Design review of an antibody Fv against Aeromonas caviae (R)-specific enoyl-CoA hydratase

A loop phenylalanine, followed directly by a glutamate and an arginine, marks this site on the (R)-specific enoyl-CoA hydratase of Aeromonas caviae. It offers an antibody a hydrophobic ring beside a pair of opposite charges. Every gain, loss and unchanged result described here, like every structure, is computed rather than measured.

Target sequence: SAQSLEVGQKARLSKRFGAAEVAAFAALSEDFNPLHLDPAFAATTAFERPIVHGMLLASLFSGLLGQQLPGKGSIYLGQSLSFKLPVFVGDEVTAEVEVTALREDKPIATLTTRIFTQGGALAVTGEAVVKLP

Starting design: VH: QVQLVQSGAEVKKPGASVKVSCKASGYTSSSRFINWMRQAPGQGLEWMGWISLDNGETTYADKFQGRVTFTLDTSISTAYMELSRLRSDDTAVYYCARPPDGISYLPGILGIWGQGTLVTVSS VL: DVVMTQSPLSLPVTLGQPASISCRSSQSLEEYFGLSFLHWYLQKPGQSPQLLIYLASDRFSGVPDRFSGSGSGTDFTLKISRVEAEDVGVYYCMQRVGLPITFGQGTKLEIK

Modelled complex:
Amino acid sequence: SAQSLEVGQKARLSKRFGAAEVAAFAALSEDFNPLHLDPAFAATTAFERPIVHGMLLASLFSGLLGQQLPGKGSIYLGQSLSFKLPVFVGDEVTAEVEVTALREDKPIATLTTRIFTQGGALAVTGEAVVKLP
Amino acid sequence: QVQLVQSGAEVKKPGASVKVSCKASGYTSSSRFINWMRQAPGQGLEWMGWISLDNGETTYADKFQGRVTFTLDTSISTAYMELSRLRSDDTAVYYCARPPDGISYLPGILGIWGQGTLVTVSS
Amino acid sequence: DVVMTQSPLSLPVTLGQPASISCRSSQSLEEYFGLSFLHWYLQKPGQSPQLLIYLASDRFSGVPDRFSGSGSGTDFTLKISRVEAEDVGVYYCMQRVGLPITFGQGTKLEIK
């Protein structure tokens, strides 16, 4: 229910995406770009190592919103995303959501959504809009 | 702290080969490559290529293809660069380098350099 | 190959005065995420190069804040707000947007 939700409330989730997880996401998404999957290809790029799909990183927001804040029964209405830094396959990331607005006329919340690298740098930023249960 | 220590200066005649070593002290996990550069006297820096610490695979700049070989001896944490059929214009300081620890999101920079090895090729 | 062109090649500076070094690339160094894969190094007399600035504008650990980098795409600048005696040496820009890695010609900074 929306009755306990407050502006400024946060939730976090940490996760590591290894080669197996990235391969599974490639199969699900049809995104077989060798930048994510092929160490030899990645070595020729500025990144030198395979990087995690940006959309796989962002999928953690779905987990946070659906399981934690606002939680079960929430309906995902919209999402903006900006990708700021690469995340390497095998590194741990931390996803965070923060309530920034609550509508008085409808059960709708706006949250800032962010992913931080293992070293704490901002890799993904964006905004989610959800319908509260 | 990780350091790269290179072998000492060499004097060679044209047509000979030289093998420069680059020994890493300490463990590093932020980058999987050792890069090799050279610098002729009074000139700028030139990238020669790299070797993967994971599997020993090499990439050589076109200019050096066929004359340079990079190898590893992982048992003593040492990379080697061997340049064959030396010419007088191969006279240079040769450097190994790798990315620094602590920048996990950017492995493609050269933050740790060996001290350099002067190779003089004279007839 | 990406050609990196520095100017000036020689830079005499009075102690305490600002200095500015330009680096231009033959093609864009901007890739995914809007990052510019342009890095600056200082080679002090008799020493190996040392990293100063990475990704065009980020200072490496331990580098004084009088050093700053700017630019994007093909045009980049390194600035020193107040030159000190220890800043003497040759400054190189370097690109790693792809292979081969290439360097500018170097800019020799001297105290006049």
């Amino acid at each position: 229910s929306a009755q306990s939700l407050e502006v400024g409330q946060k939730a976090r989730l940490s996760k590591r995406f290894g080669a197996a997880e990235v391969a599974a996401f490639a199969a699900l998404s049809e995104d077989f770009n060798p930048l994510h999957l092929d160490p030899a290809f990645a070595a020729t790029t500025a990144f030198e190592r395979p990087i995690v799909h940006g959309m796989l990183l962002a999928s953690l927001f779905s987990g946070l919103l659906g399981q934690q804040l606002p939680g079960k029964g929430s309906i995902y209405l919209g999402q903006s995303l900006s990708f700021k830094l690469p995340v390497f396959v095998g590194d741990e990331v931390t996803a965070e959501v923060e309530v920034t607005a609550l509508r008085e006329d409808k059960p709708i919340a706006t949250l800032t959504t962010r992913i931080f690298t293992q070293g704490g740098a901002l890799a993904v930023t964006g905004e989610a809009v959800v319908k509260l249960p | 702290q990780v350091q790269l220590v290179q072998s000492g200066a060499e004097v060679k005649k044209p047509g000979a080969s030289v093998k420069v070593s680059c020994k890493a002290s300490g463990y590093t996990s932020s980058s999987r490559f050792i890069n090799w550069m050279r610098q002729a006297p009074g000139q700028g820096l030139e990238w020669m290529g790299w070797i993967s610490l994971d599997n020993g695979e090499t990439t050589y700049a076109d200019k050096f293809q066929g004359r340079v070989t990079f190898t590893l001896d992982t048992s003593i944490s040492t990379a080697y660069m061997e340049l064959s059929r030396l010419r007088s214009d191969d006279t240079a300081v040769y450097y190994c380098a790798r990315p620094p620890d602590g920048i996990s999101y950017l492995p493609g920079i050269l933050g740790i350099w060996g001290q350099g090895t002067l190779v003089t090729v004279s007839s | 190959d990406v050609v990196m062109t520095q100017s000036p090649l020689s830079l005499p500076v009075t102690l305490g005065q600002p200095a500015s070094i330009s680096c231009r690339s033959s093609q864009s160094l901007e890739e995914y995420f809007g990052l510019s894969f342009l890095h600056w190094y200082l080679q002090k007399p008799g020493q190996s190069p040392q990293l100063l600035i990475y990704l065009a504008s980020d200072r490496f650990s331990g580098v004084p804040d009088r050093f700053s980098g700017s630019g994007s795409g093909t045009d980049f600048t390194l600035k020193i707000s107040r030159v000190e005696a220890e800043d003497v040496g040759v400054y190189y820009c370097m690109q790693r947007v792809g292979l081969p890695i290439t360097f500018g010609q170097g800019t020799k900074l001297e105290i006049k």

Numbering is sequential along each chain. Binder residues are marked HC (heavy chain) or LC (light chain), and all others belong to the target.

At the start, target Phe47 is surrounded by HC Pro107 and by LC Tyr32, LC Phe33 and LC Phe37 of CDR-L1. Next to it, Glu48 forms a salt bridge with LC Arg96 and a hydrogen bond with HC Ser31, while HC Tyr105 lies against Leu85 and Ala121.

Variant 1. The edits are HC F33V, HC E57R and LC L35I. HC Phe33 in CDR-H1 rests on Glu48, LC Leu35 in CDR-L1 contacts Leu85, and HC Glu57 in CDR-H2 has no stable partner. The variant ranks lower than the starting design. It cannot be placed reliably on the target, so lost packing from the two beta-branched replacements is only a possible cause.

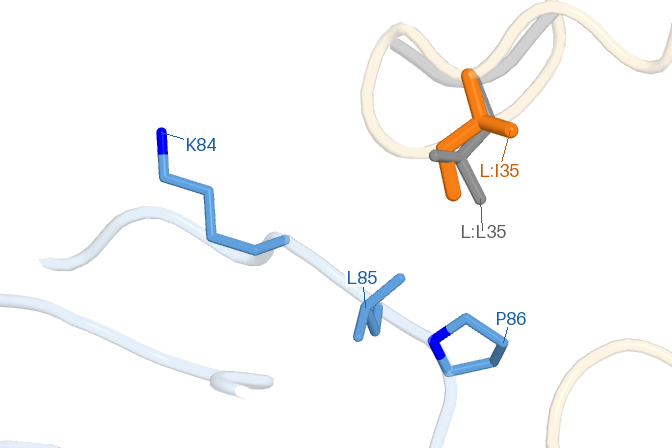
LC L35I with target Lys84, Leu85 and Pro86; close-ups show the old side chain in gray, the new one in orange and target residues in blue. Here and below, any dashes link polar atoms that lie close in one sampled model; the text counts only contacts that most of the models share.

Variant 2. HC S31N and HC G108N are combined with LC F37V. HC Ser31 hydrogen-bonds to Glu48, HC Gly108 in CDR-H3 grazes Ala46 and Glu48, and LC Phe37 covers Ala46 and Phe47. The set is expected to reduce affinity and is dropped. No dependable pose emerges, but valine plausibly falls short of the surface that the ring covers.

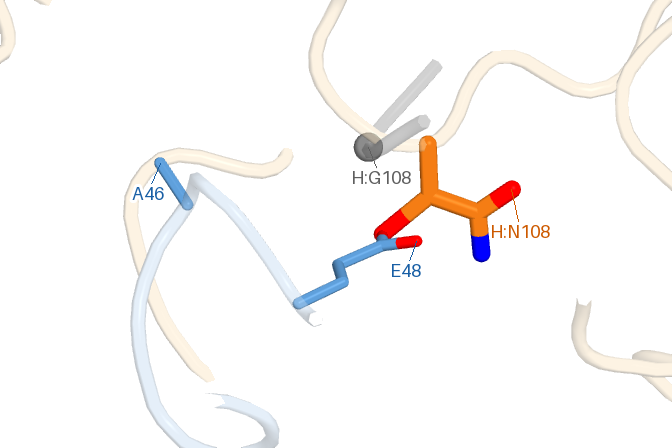
HC G108N beside target Ala46 and Glu48.

Variant 3. This variant carries HC W50I, HC S104V and LC R96V. HC Trp50 in CDR-H2 lies against Ala43 and Glu48, and HC Ser104 in CDR-H3 skims Arg49, Phe88 and Gly119. LC Arg96 in CDR-L3 pairs with Glu48 and hydrogen-bonds to the backbone of Ala43 and Thr45. The result is expected to be a far weaker binder than the start. Its pose is uncertain, though valine can supply none of arginine's polar bonds, and losing the indole may add to the cost.

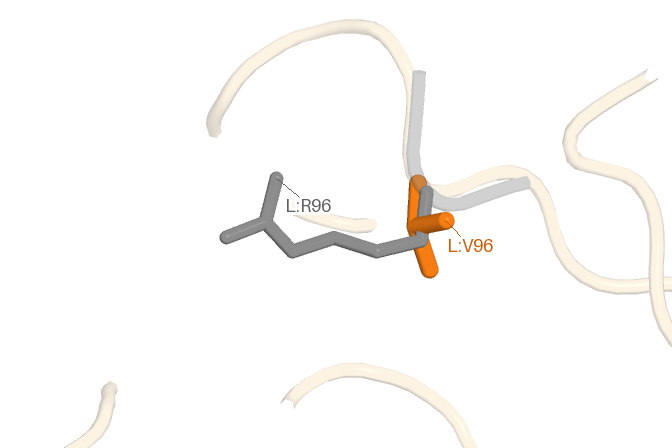
LC R96V, with the old binder overlaid on the new pose and no target residue near enough to draw.

Variant 4. HC F33Y adds a hydroxyl to the ring resting on Glu48, while HC G108H adds a side chain where glycine brushes Ala46 and Glu48. The pair is predicted to be strongly deleterious. There is no trustworthy pose to inspect, but both edits add bulk near Glu48, which suggests crowding.

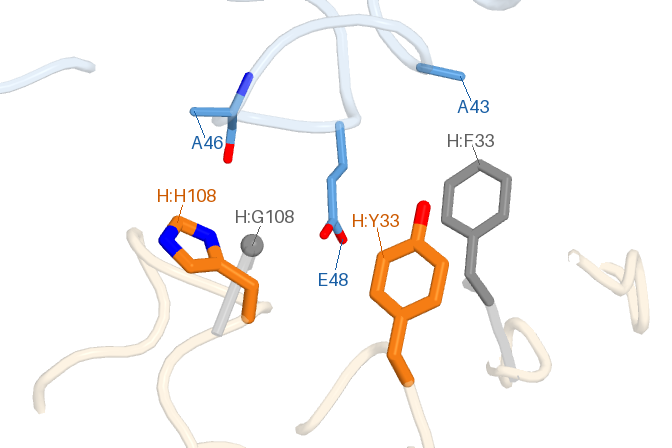
HC G108H and HC F33Y with target Ala43, Ala46 and Glu48.

Variant 5. HC S30T, LC S36N and LC F60A alter residues of CDR-H1, CDR-L1 and CDR-L2 that have no lasting contact with the target. The variant probably ranks lower, so the starting design stays. The new residues make no steady contact either. Elsewhere, HC Trp50 and HC Pro107 lose their packing against Glu48, while CDR-H3 gains contacts with Ala46 and Asp91. Any effect is presumably indirect.

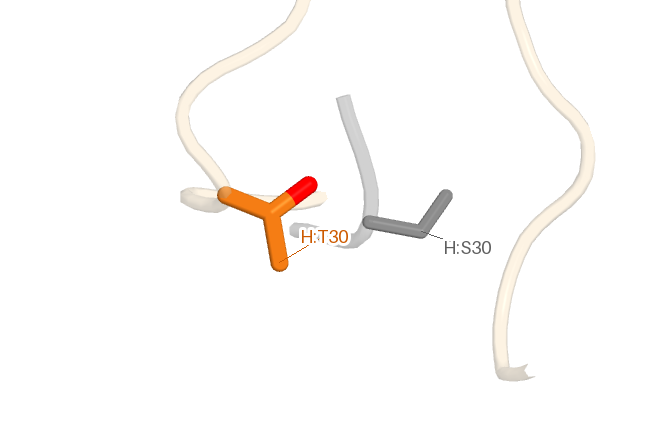
HC S30T, with the old binder superimposed on the new pose and no target residue within drawing range.

Variant 6. HC S31K and HC F33N replace, respectively, a hydrogen-bonding partner and a packing partner of Glu48, and HC S104P replaces the serine skimming Arg49, Phe88 and Gly119. This variant ranks slightly higher and becomes the best design so far. HC Asn33 now hydrogen-bonds to Glu48, HC Lys31 has no stable partner, and HC Pro104 grazes Phe88. An amide may suit the carboxylate better than a phenyl ring does, and proline may stiffen CDR-H3, but neither effect is isolated.

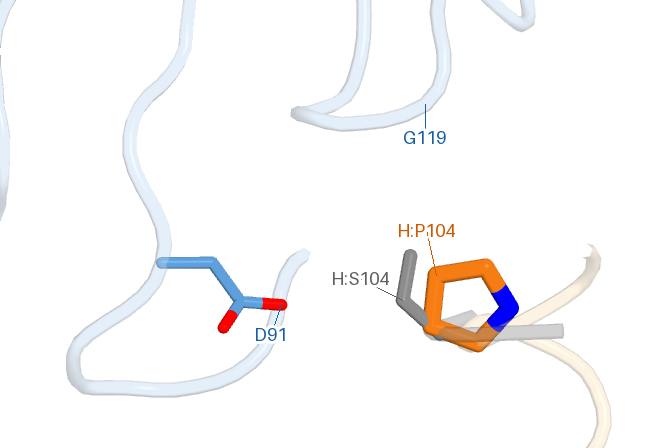
HC S104P with target Asp91 and Gly119.

Variant 7. Built on variant 6, this one adds HC R32K, HC P104Y and LC G98Y. HC Arg32 in CDR-H1 sits near the like-charged Arg49, HC Pro104 grazes Phe88, and LC Gly98 in CDR-L3 just reaches Thr44. It is predicted to bind more weakly and is set aside. HC Tyr104 nestles among Arg49, Phe88 and Asp91 with new hydrogen bonds, while the other new residues make no steady contact. HC Lys31 pairs with Asp91 but also approaches Arg49, and HC Tyr105 leaves Leu85. The repulsion and lost packing may outweigh the additions.

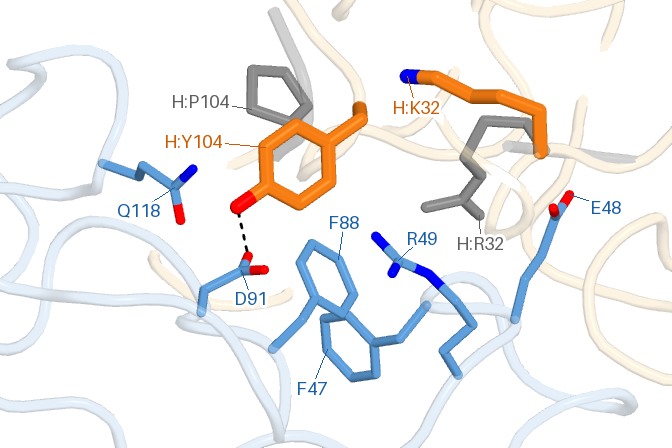
HC P104Y and HC R32K with target Phe47, Glu48, Arg49, Phe88 and Asp91.

Variant 8. The edits are HC R32Y, HC P107Y and LC F37I. HC Arg32 neighbours Arg49, HC Pro107 in CDR-H3 fits against Phe47, Glu48 and Phe88, and LC Phe37 covers Ala46 and Phe47. The variant ranks far lower than variant 6. Its placement is unresolved, but enlarging one partner of Phe47 while shrinking another probably spoils the fit around that ring.

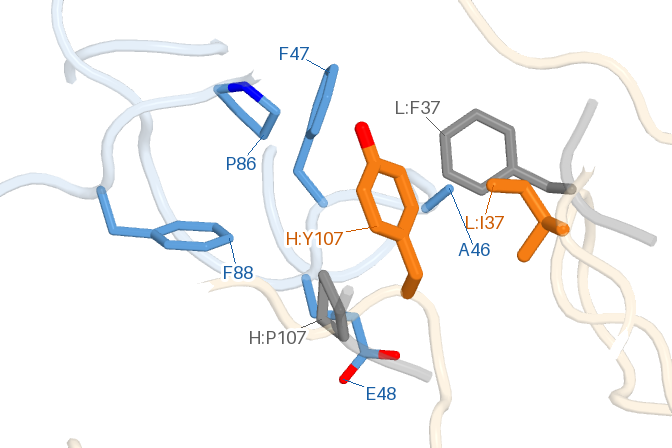
HC P107Y and LC F37I with target Ala46, Phe47, Glu48, Pro86 and Phe88.

Variant 9. HC G102E accompanies LC L35F and LC V97L. In the best design so far, neither HC Gly102 in CDR-H3 nor LC Leu35 holds a contact, and LC Val97 in CDR-L3 lightly meets Thr45 and Ala46. The edits are expected to enhance affinity, and all are carried forward. LC Leu97 forms a backbone-to-backbone hydrogen bond with Ala46, LC Phe35 brushes Lys84 and Leu85, and HC Glu102 stays free. LC Tyr32 also gains packing against target Leu35 and Thr45, so the light chain may be seated better overall.

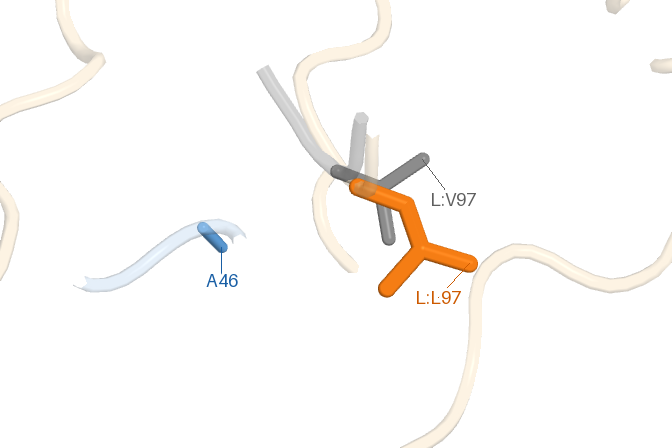
LC V97L beside target Ala46.

Variant 10. HC R32Y removes the arginine now pressed against Arg49, and HC G108S replaces the glycine grazing Ala46 and Glu48. The pair is predicted to be neutral, leaving variant 9 in place. HC Tyr32 has no stable partner, while HC Ser108 contacts Ala46 and Glu48 and hydrogen-bonds to the Ala46 backbone. However, LC Leu97 loses its bond to Ala46, HC Pro107 leaves Glu48, and HC Lys31 moves beside Arg49 and Asp91. The gains and losses appear to cancel.

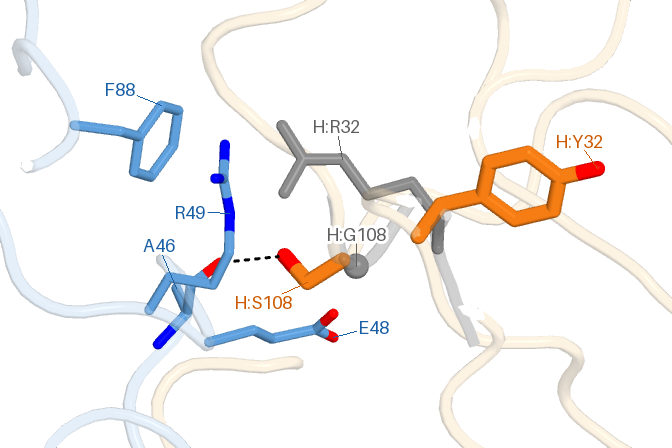
HC G108S and HC R32Y with target Ala46, Glu48, Arg49 and Phe88.

Variant 11. LC Y32W, LC F35W and LC F37Y enlarge aromatic residues of CDR-L1. LC Tyr32 lies against target Leu35, Thr45 and Phe47, LC Phe35 brushes Lys84 and Leu85, and LC Phe37 covers Ala46 and Phe47. The variant ranks about level and is not kept. LC Trp32 retains the same partners and LC Trp35 settles on Leu85, but LC Tyr37 holds only Ala46. This surface seems to accept larger aromatics without rewarding them.

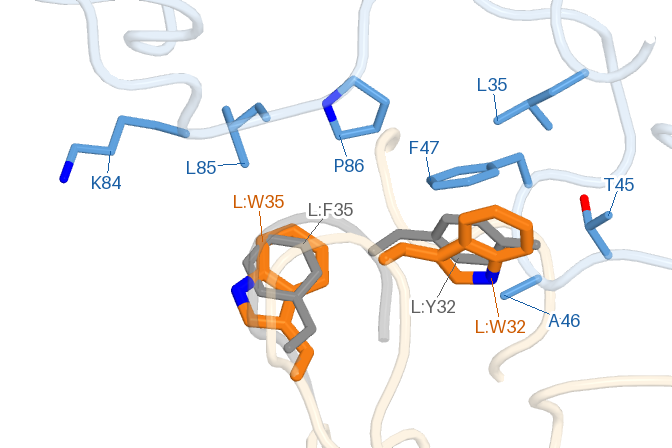
LC Y32W and LC F35W with target Leu35, Thr45, Phe47, Lys84 and Leu85.

Variant 12. LC F33M is paired with LC L97Q. LC Phe33 sits among Phe47, Ile51, Phe83, Lys84, Leu85 and Pro86, and LC Leu97 bonds through its backbone to Ala46. The variant is predicted to bind much more weakly than variant 9. No reliable pose is found. Glutamine could in principle keep a backbone bond, so the likelier cause is a flexible methionine filling the hydrophobic pocket less well than a flat ring.

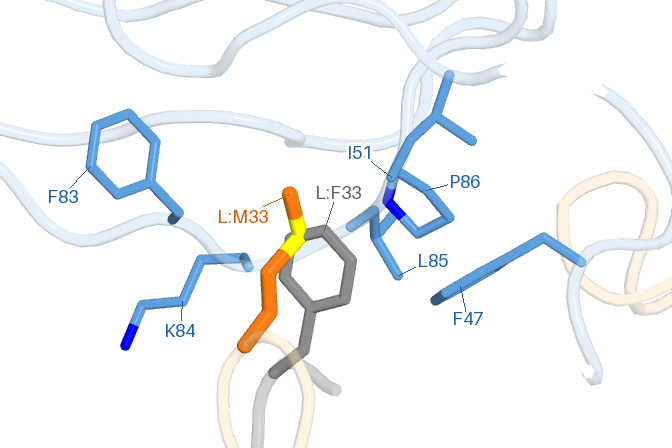
LC F33M with target Phe47, Ile51, Phe83, Lys84, Leu85 and Pro86.

Variant 13. HC R32F replaces the arginine lying against Arg49, and LC E31K reverses the charge of a CDR-L1 residue with no steady contact. Together they are predicted to be beneficial, giving a new best design so far. Neither new side chain holds a target contact. Relief of repulsion with Arg49 may help, but variant 10 also removes that arginine without a net gain, so the contacts do not fully explain the result.

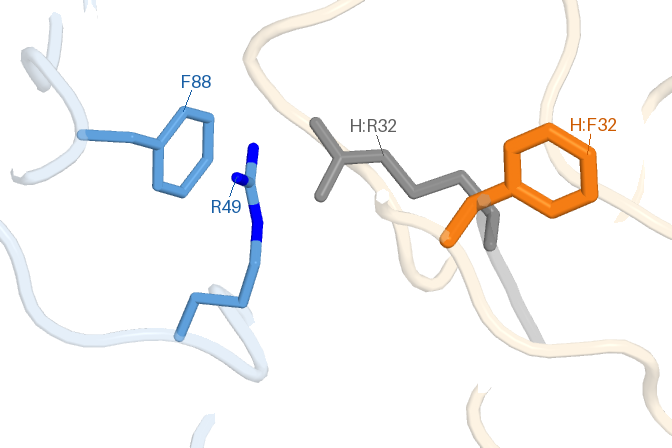
HC R32F with target Arg49 and Phe88.

Variant 14. The edits are HC K31D, HC P107D and LC F37T. HC Lys31 now lies against Arg49 and makes a backbone hydrogen bond to it, HC Pro107 meets Phe47, Glu48 and Phe88, and LC Phe37 covers Ala46 and Phe47. The set is expected to reduce affinity sharply relative to variant 13. The pose is undetermined, but stripping nonpolar cover from Phe47 and introducing an acid near Glu48 are both plausible costs.

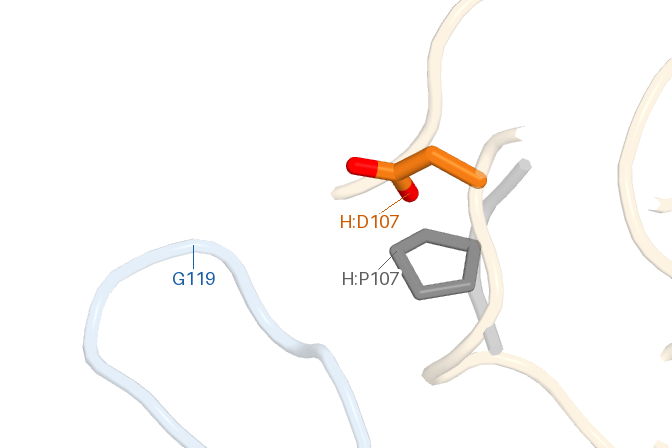
HC P107D with target Gly119, the old binder overlaid on the new pose.

Variant 15. HC S30T and LC S36N again alter residues without stable partners, and HC P104S restores serine where proline grazes Phe88. Predicted affinity is essentially unchanged, so variant 13 stays. HC Ser104 still grazes Phe88, and the other new residues remain free. New contacts, including HC Leu106 with Phe47 and HC Phe32 with Phe88, may offset packing lost by HC Pro107 and LC Tyr32.

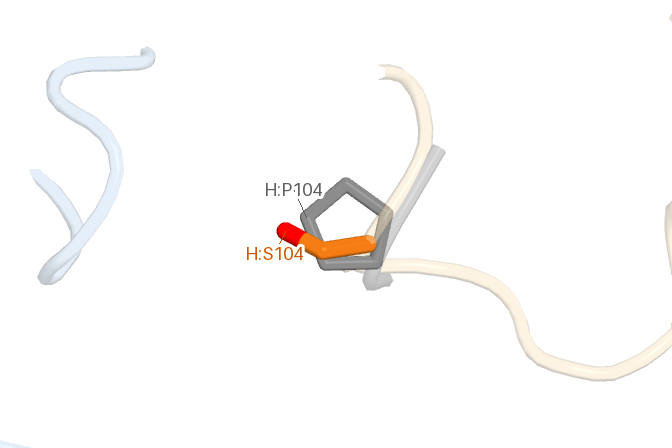
HC P104S, with no target residue close enough to show.

Variant 16. HC W50Y, HC P104F and HC G108N come together. HC Trp50 rests on Ala43, HC Pro104 grazes Phe88, and HC Gly108 skims Ala46 and Glu48. This is expected to be a much weaker binder and is discarded. HC Tyr50 only brushes Ala43 and Glu48, HC Phe104 reaches Thr117 and Ala121, and HC Asn108 hydrogen-bonds to Glu48. Packing is lost between HC Pro107 and Phe88 and between LC Arg96 and Glu48, suggesting that the new contacts come at the expense of the central fit.

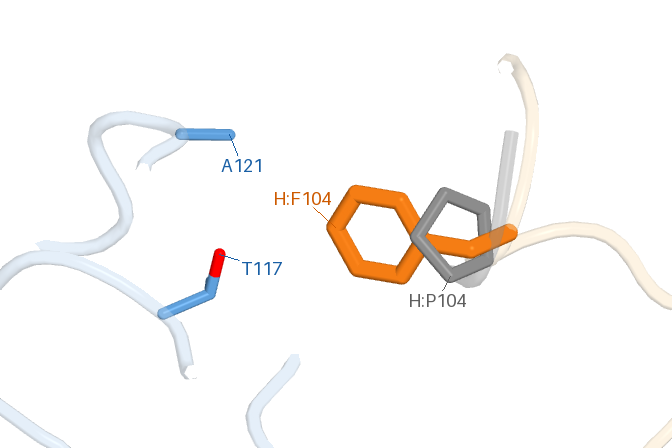
HC P104F with target Thr117 and Ala121.

Variant 17. HC S30T, at a position without steady contact, joins HC G108S, at the glycine skimming Ala46 and Glu48. The variant ranks about the same as variant 13 and is not adopted. HC Ser108 again bonds to the Ala46 backbone, and HC Leu106 gains Ala46 and Phe47, but HC Pro107 and LC Arg96 lose packing against Glu48. As in variant 10, serine seems to trade one contact for another.

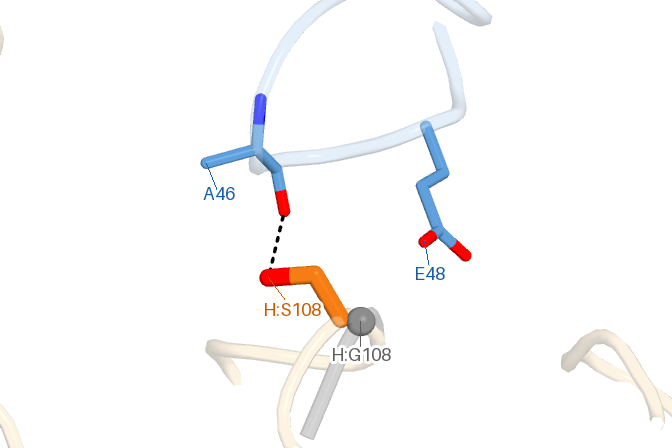
HC G108S beside target Ala46 and Glu48.

Variant 18. The edits are HC S52D, HC P104S and LC Y32W. HC Ser52 in CDR-H2 has no stable partner, HC Pro104 grazes Phe88, and LC Tyr32 meets target Leu35, Thr45 and Phe47. The combination is predicted to be neutral and is not kept. HC Asp52 forms a salt bridge with Arg49, and the other edited positions keep their partners. HC Leu106 gains Ala46 and Phe47 as LC Phe37 loses Phe47. The salt bridge may only repay the cost of shedding water from its charges.

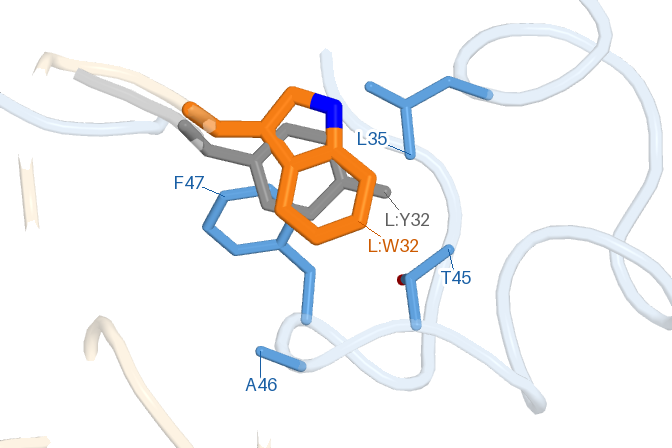
LC Y32W with target Leu35, Thr45, Ala46 and Phe47.

The best design overall is variant 13: VH: QVQLVQSGAEVKKPGASVKVSCKASGYTSSKFNINWMRQAPGQGLEWMGWISLDNGETTYADKFQGRVTFTLDTSISTAYMELSRLRSDDTAVYYCARPPDEIPYLPGILGIWGQGTLVTVSS VL: DVVMTQSPLSLPVTLGQPASISCRSSQSLEKYFGFSFLHWYLQKPGQSPQLLIYLASDRFSGVPDRFSGSGSGTDFTLKISRVEAEDVGVYYCMQRLGLPITFGQGTKLEIK

It carries HC S31K, HC F33N and HC S104P from variant 6, HC G102E, LC L35F and LC V97L from variant 9, and its own HC R32F and LC E31K. It ranks far higher than the start, and its interface is predicted with moderate confidence.

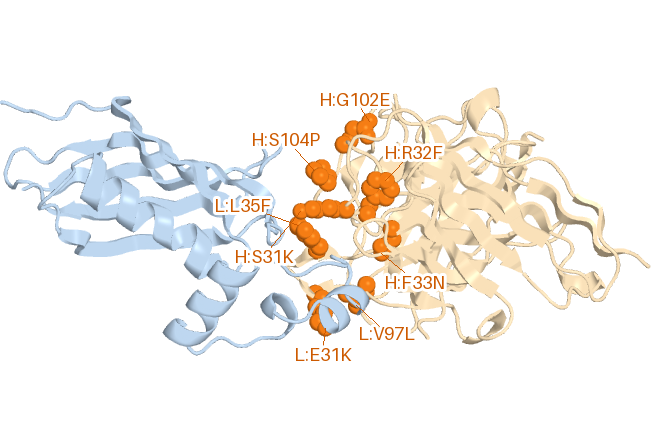
The final complex, with the target in pale blue, the binder in pale orange and side chains that differ from the start as orange spheres.

The predictions favor a binder that encloses Phe47 with nonpolar side chains. That means phenylalanine at LC 33, reaching toward Phe83 through Pro86, aromatics at LC 32 and LC 37, and proline at HC 107, with HC Tyr105 covering Leu85 and Pro86 nearby. For Glu48 they favor the charge of LC Arg96 and the amide of HC Asn33. The target loop is also held through its backbone by LC Arg96 and the main chain of LC Leu97, while HC Trp50 rests on Ala43. Near Arg49, an uncharged residue at HC 32 is a reasonable but less certain preference.

Because edits always come in groups, the cautions rest on patterns. Every variant that removes the ring at LC 33 or LC 37, or replaces HC Trp50, HC Pro107 or LC Arg96, ranks lower. So does every variant with an aromatic at HC 104, where proline and serine are tolerated, or with a residue larger than serine at HC 108. The predictions favor keeping those two positions small and preserving the fit around Phe47 and Glu48 over adding bulk or polar bonds at its edges.